# Mutating a nanobody against APE_0207

The target was the UPF0148 protein APE_0207 from Aeropyrum pernix: MGGEGPGSDDIVKKMAQLMMQGAVMLDKTCPADGLPLFKLKTGDVVCPVHGKVVIVASDEEARDVEVEEIIREVRYRAARNVMKGLEEDNVDTVSKWLGVLETAERILAIRRGSRQGQGSVRGEGRESK

The starting binder was this nanobody: QVQLVESGGGLVQPGGSLRLSCAASGFTFSKAGFNWVRQPPGKGLEWVSGIAIIGDRKTYADSVEGRFTIIRDNDKKMVYLQMTSLKTEDTAVYYCAREQVILLPFRLIVSRVEGQGTQVTVSS

The two are predicted to dock like this:
Amino acid sequence: MGGEGPGSDDIVKKMAQLMMQGAVMLDKTCPADGLPLFKLKTGDVVCPVHGKVVIVASDEEARDVEVEEIIREVRYRAARNVMKGLEEDNVDTVSKWLGVLETAERILAIRRGSRQGQGSVRGEGRESK
Amino acid sequence: QVQLVESGGGLVQPGGSLRLSCAASGFTFSKAGFNWVRQPPGKGLEWVSGIAIIGDRKTYADSVEGRFTIIRDNDKKMVYLQMTSLKTEDTAVYYCAREQVILLPFRLIVSRVEGQGTQVTVSS
Repeated sequence: MGGEGPGSDDIVKKMAQLMMQGAVMLDKTCPADGLPLFKLKTGDVVCPVHGKVVIVASDEEARDVEVEEIIREVRYRAARNVMKGLEEDNVDTVSKWLGVLETAERILAIRRGSRQGQGSVRGEGRESK
Repeated sequence: QVQLVESGGGLVQPGGSLRLSCAASGFTFSKAGFNWVRQPPGKGLEWVSGIAIIGDRKTYADSVEGRFTIIRDNDKKMVYLQMTSLKTEDTAVYYCAREQVILLPFRLIVSRVEGQGTQVTVSS
């Protein structure tokens, strides 16, 4: 389920904002929706609708990245929920989400150790067109 | 295992025609997108043509519009590039690329696999 953006006018606004922020429109289009892809100053490649695009060279790698991206999202949300618990002075909420955060970090560390054993370079998109 | 095998390249005179073939295996063919990209001598990769993951939407680089046609045959699991009115600047190694996506709420993961290429040489 993607494409939750407000509409085509908002897509145009998102593209304009990316270009105003210095992103470079690429010759490549998003495989999912056909919109132009943009390369940010950070080096990230994004689709205006789908967000950050990760390009990998194999289906096995894609499945590994899928799991890692899900865990990274869990980590992000756990950190935000810790902050919400602090704002409410709710120690139980803080404690529960700190536990989730620790688990997510541990999983990511384990997976990083396994990939280091294989000697692979991660995270770069492919140069091919 | 995903495999893409290009064939049909060769030597042809300007104005001639060739049809490149890309035999695909190891994935669900009808749910993949395909592109042809080429690498002219001493230059970087250049996108030539694509066919979308969903539907039959076909796109072409300006330099080949009207001369090249991308064709998908789901029954034979083949992708073709029909080339006509060939020019010397079309000389390149041509690669078939297959794309599949995994869609997450805030991320798009694209798995792109390329073949080994087939040489097209246009010269008198």

The site comprised a target strand (H50 to V56), a loop around P31 and an acidic helical face bearing D59, E66 and E69. Binder residues 108 to 112 ran along the strand, joined to it by backbone hydrogen bonds. Numbering is sequential along each chain and follows no antibody scheme. All structures and binding outcomes here were predicted by computation, and none was measured.

1. I109F was expected to hurt binding badly. The binder's I109 had nestled against A62, V65 and E66 of the target helix. With phenylalanine the binder could not be placed reliably, perhaps because the ring was too large for that space. The starting sequence remained the working design.

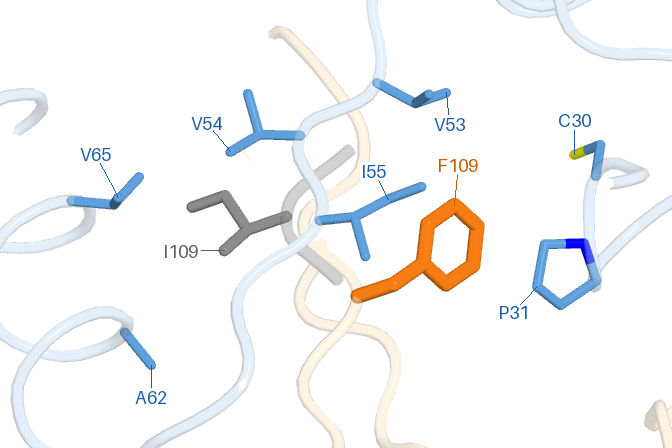
I109F is shown with the old side chain gray, the new one orange and target residues, including V54, A62 and V65, blue. Each close-up shows one of several predicted models, with close polar atoms joined by dashes; the description keeps to bonds found in a majority of the models.

2. L103R+L108V+R112Y was also expected to hurt, and was dropped. Binder R103 added hydrogen bonds to target H50 and the A32 backbone, while V108 and Y112 preserved the strand pairing. However, position 112 lost target K129, and binder L104 lost target E66. No single mutation could be blamed.

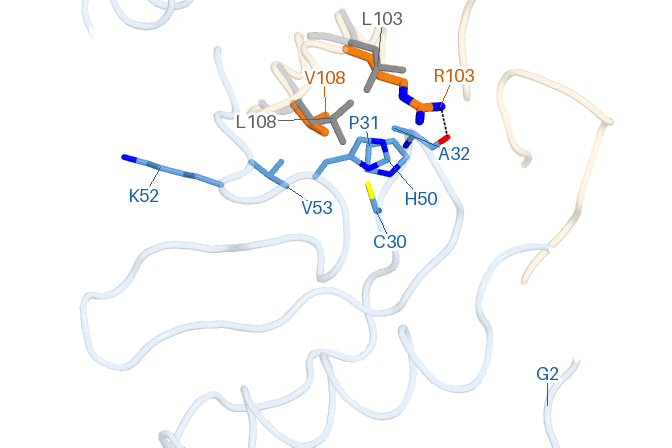
L103R and L108V are shown with target A32, H50, K52 and V53.

3. V110L was expected to make little difference, so valine stayed. Leucine kept the contacts with target P31 and I55 and the backbone bonds to V54 and V56, and also reached V53. The site apparently accepted a larger aliphatic side chain without rewarding it.

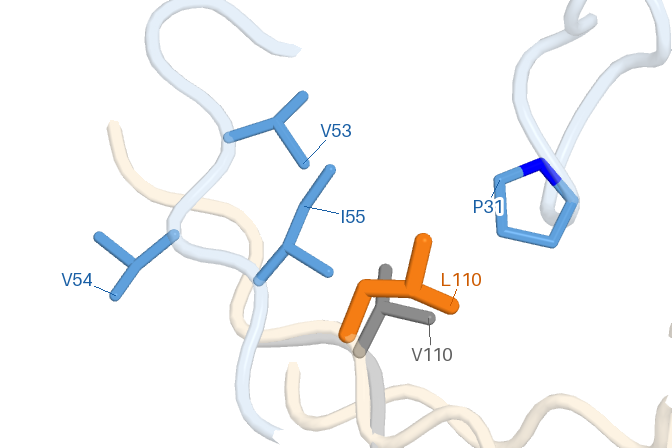
V110L is shown with target P31, V53, V54 and I55.

4. The variant N35W+L103F+F106N was expected to hurt and was set aside. Binder W35 gained target R126, F103 touched A32 as well as H50, and N106 traded contact with E73 for a backbone bond to K52. Meanwhile binder V101 and L108 lost target P31 and A32, respectively. These mixed changes identified no clear cause.

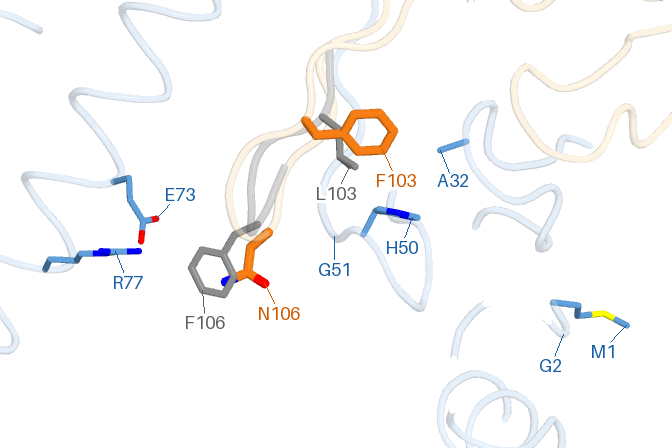
L103F and F106N appear beside target A32, H50, G51 and E73.

5. S30R+F106G+R107L was expected to help, and it became the working design. Binder G106 gave up target E73 and formed a backbone bond to K52. L107 lost arginine's salt bridge to target E69 but still lay against K52 and E69, adding contact with V54 and a backbone bond to H50. Binder position 30 had no lasting contact before or after. Longer pairing along the target strand plausibly explained the gain, though this variant did not separate the mutations' effects.

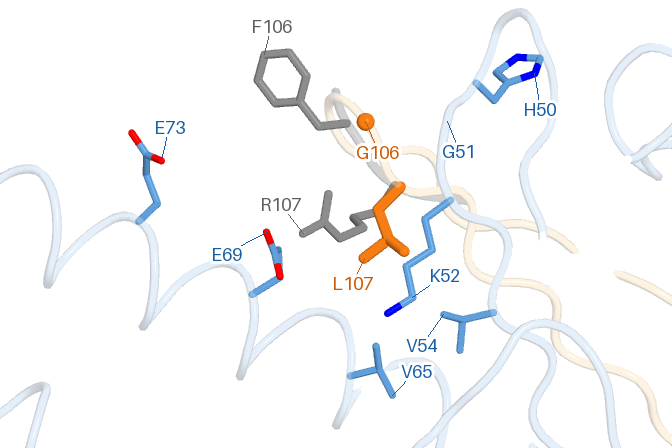
F106G and R107L are shown with target H50, K52, V54, E69 and E73.

6. I53V+D56G+L103I left predicted binding about the same and was not kept. Binder V53 met target P31 through a backbone bond in place of packing, position 56 still had no stable partner, and I103 touched target H50 as leucine had.

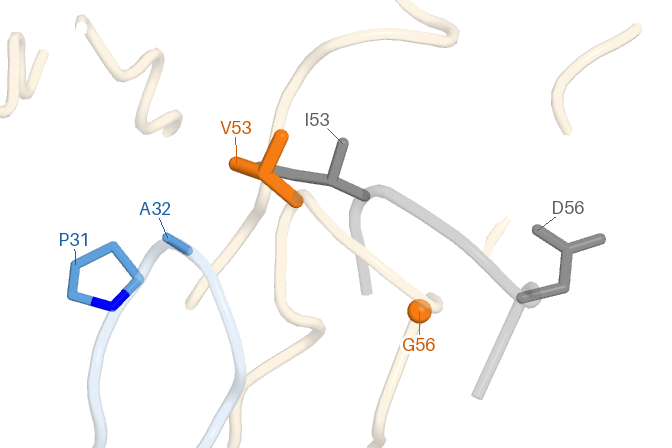
I53V and D56G are drawn with target P31 and A32.

7. On its own, L103I was expected to help slightly, and it joined the working design. Both side chains rested against target H50, so the contacts did not explain the gain. Isoleucine branches closer to the backbone and may have steadied the binder loop.

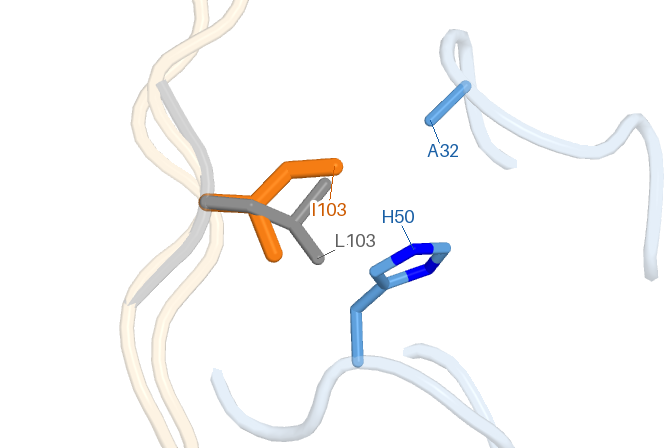
L103I is shown beside target A32 and H50.

8. R112L was expected neither to help nor to hurt, and arginine stayed. Leucine lost the contact with target I55 but held the backbone bond to V56. This suggested that the main chain mattered more here than the side chain.

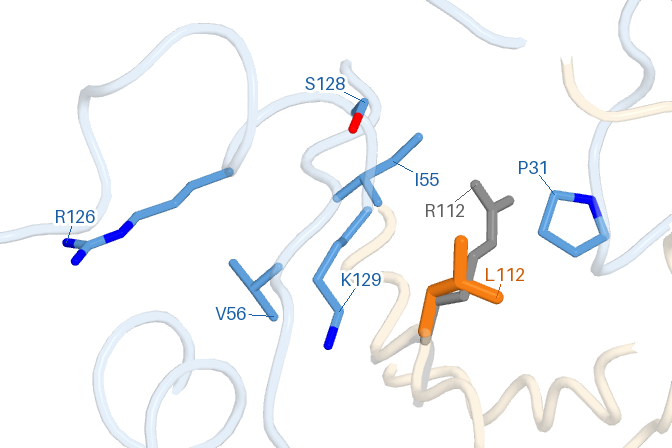
R112L appears with target P31, I55, V56 and K129.

9. N35T was expected to help and was carried forward. Neither side chain touched the target consistently, but binder W47 now met target D27 and K28, and binder A52 met target D33. The benefit was probably indirect, with threonine letting the neighbouring binder surface settle against the target loop.

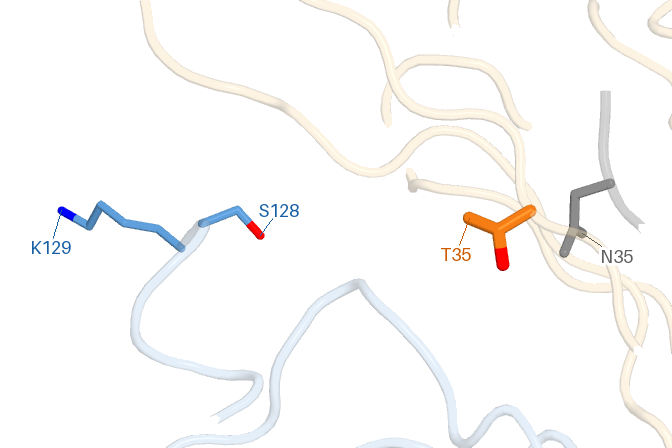
N35T is drawn with target S128 and K129.

10. The reversion L107R was expected to hurt, so leucine stayed. Arginine kept leucine's contacts and restored the salt bridge to target E69, but it also brought a positive charge near target K52. Repulsion, or the cost of partly burying a charge beside target V54, may have outweighed the bridge. This supported a role for R107L in the gain of variant 5.

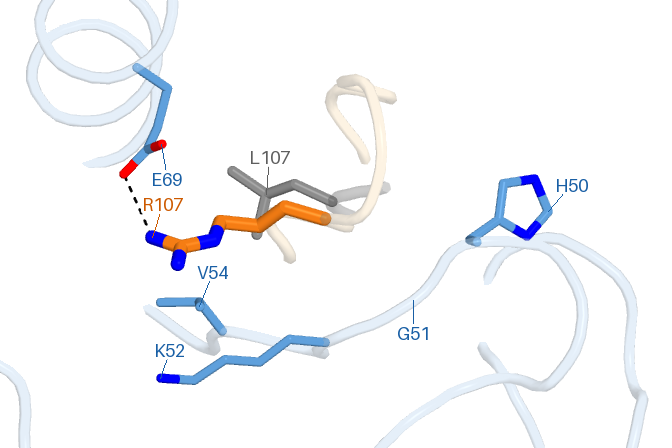
L107R is shown with target H50, K52, V54 and E69.

11. I53D+L104R+G106N was expected to hurt severely and was discarded. Binder D53 lost the backbone bonds to target P31 and A32, and binder W47 and A52 also came away from that loop. R104 still touched target E66 but exchanged contact with E69 for a salt bridge to E73, while N106 kept the backbone bond to K52. Release of the loop was a plausible cause, although any of the mutations could have contributed.

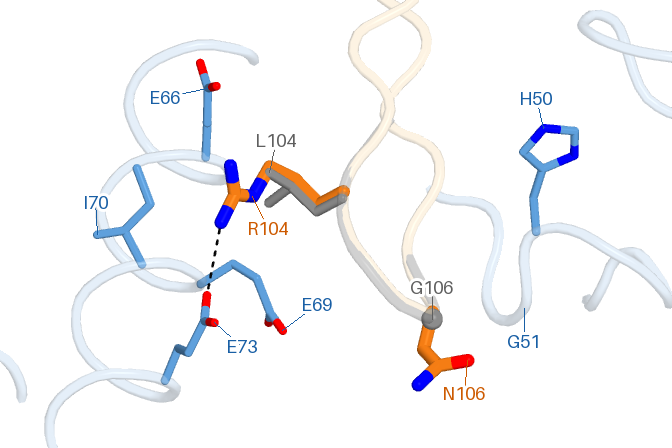
L104R and G106N appear with target H50, G51, E66, E69 and E73.

12. Another reversion, G106F, was expected to hurt, though with some doubt, and glycine was retained. The ring reached target E69, E73, R126 and K129, but the backbone bond to K52 disappeared. Phenylalanine seemed to draw this position away from the strand. Asparagine had allowed that bond, so it did not strictly require glycine.

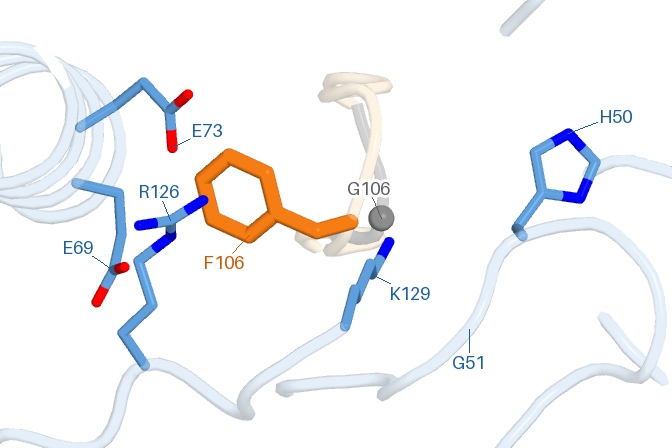
G106F is shown with target E69, E73, R126 and K129.

13. L104N was expected to hurt greatly and was not adopted. Leucine had lain against target E66 and E69, whereas asparagine only grazed them. Glutamate has a nonpolar stem beneath its charged tip, and leucine probably covered those stems in a way that the smaller, polar asparagine could not.

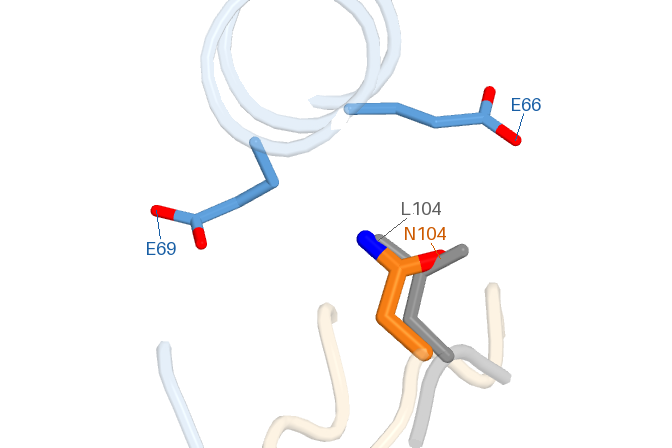
L104N is drawn beside target E66 and E69.

14. The mutation A52F was expected to hurt, leaving the working design unchanged. Alanine had touched target D33, while phenylalanine met T29 and G34 instead. Binder W47 lost target D27 and K28, and binder I53 lost its backbone bond to target P31. The bulky ring probably disturbed the fit against this loop.

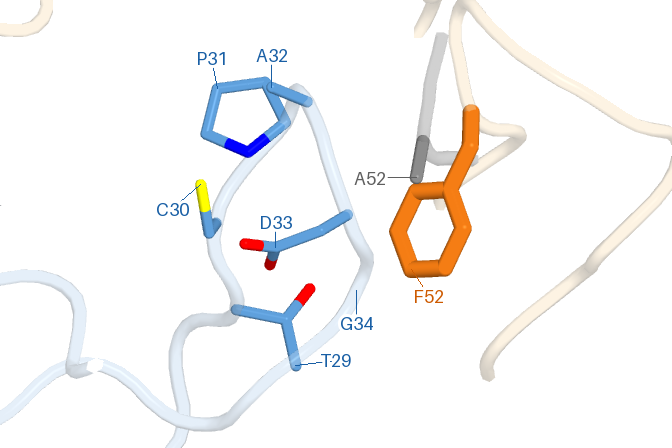
A52F is shown with the target loop from T29 to G34.

The best design overall carried S30R+N35T+L103I+F106G+R107L and was predicted to bind far better than the start: QVQLVESGGGLVQPGGSLRLSCAASGFTFRKAGFTWVRQPPGKGLEWVSGIAIIGDRKTYADSVEGRFTIIRDNDKKMVYLQMTSLKTEDTAVYYCAREQVIILPGLLIVSRVEGQGTQVTVSS

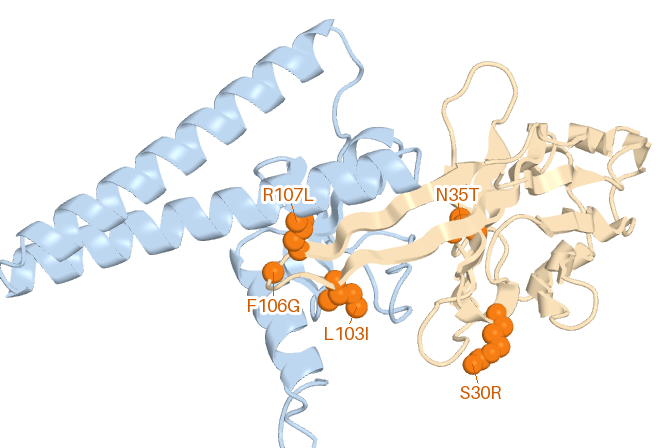
The whole final complex is shown with the target pale blue, the binder pale orange and the side chains that differ from the start as orange spheres.

The predictions favored a binder that paired its backbone with the target strand from H50 to V56, using positions 106, 107, 108, 110 and 112. Within that stretch, leucine was preferred to arginine at 107, and glycine probably to phenylalanine at 106, while 110 and 112 both tolerated leucine. Aliphatic side chains suited even the acidic helix, where binder L104 and I109 were especially sensitive to the replacements tried. Isoleucine had a slight edge at 103, beside target H50. Binder R98 and S111 supplied polar contacts to target D59, though neither was varied.

The predictions also favored a close fit of binder W47, A52 and I53 against the target loop from D27 to G34, with threonine at binder position 35 and a small side chain at 52. They argued against phenylalanine at binder positions 52 and 109, a short polar residue at 104, and a positive charge at 107, even when that charge made a salt bridge.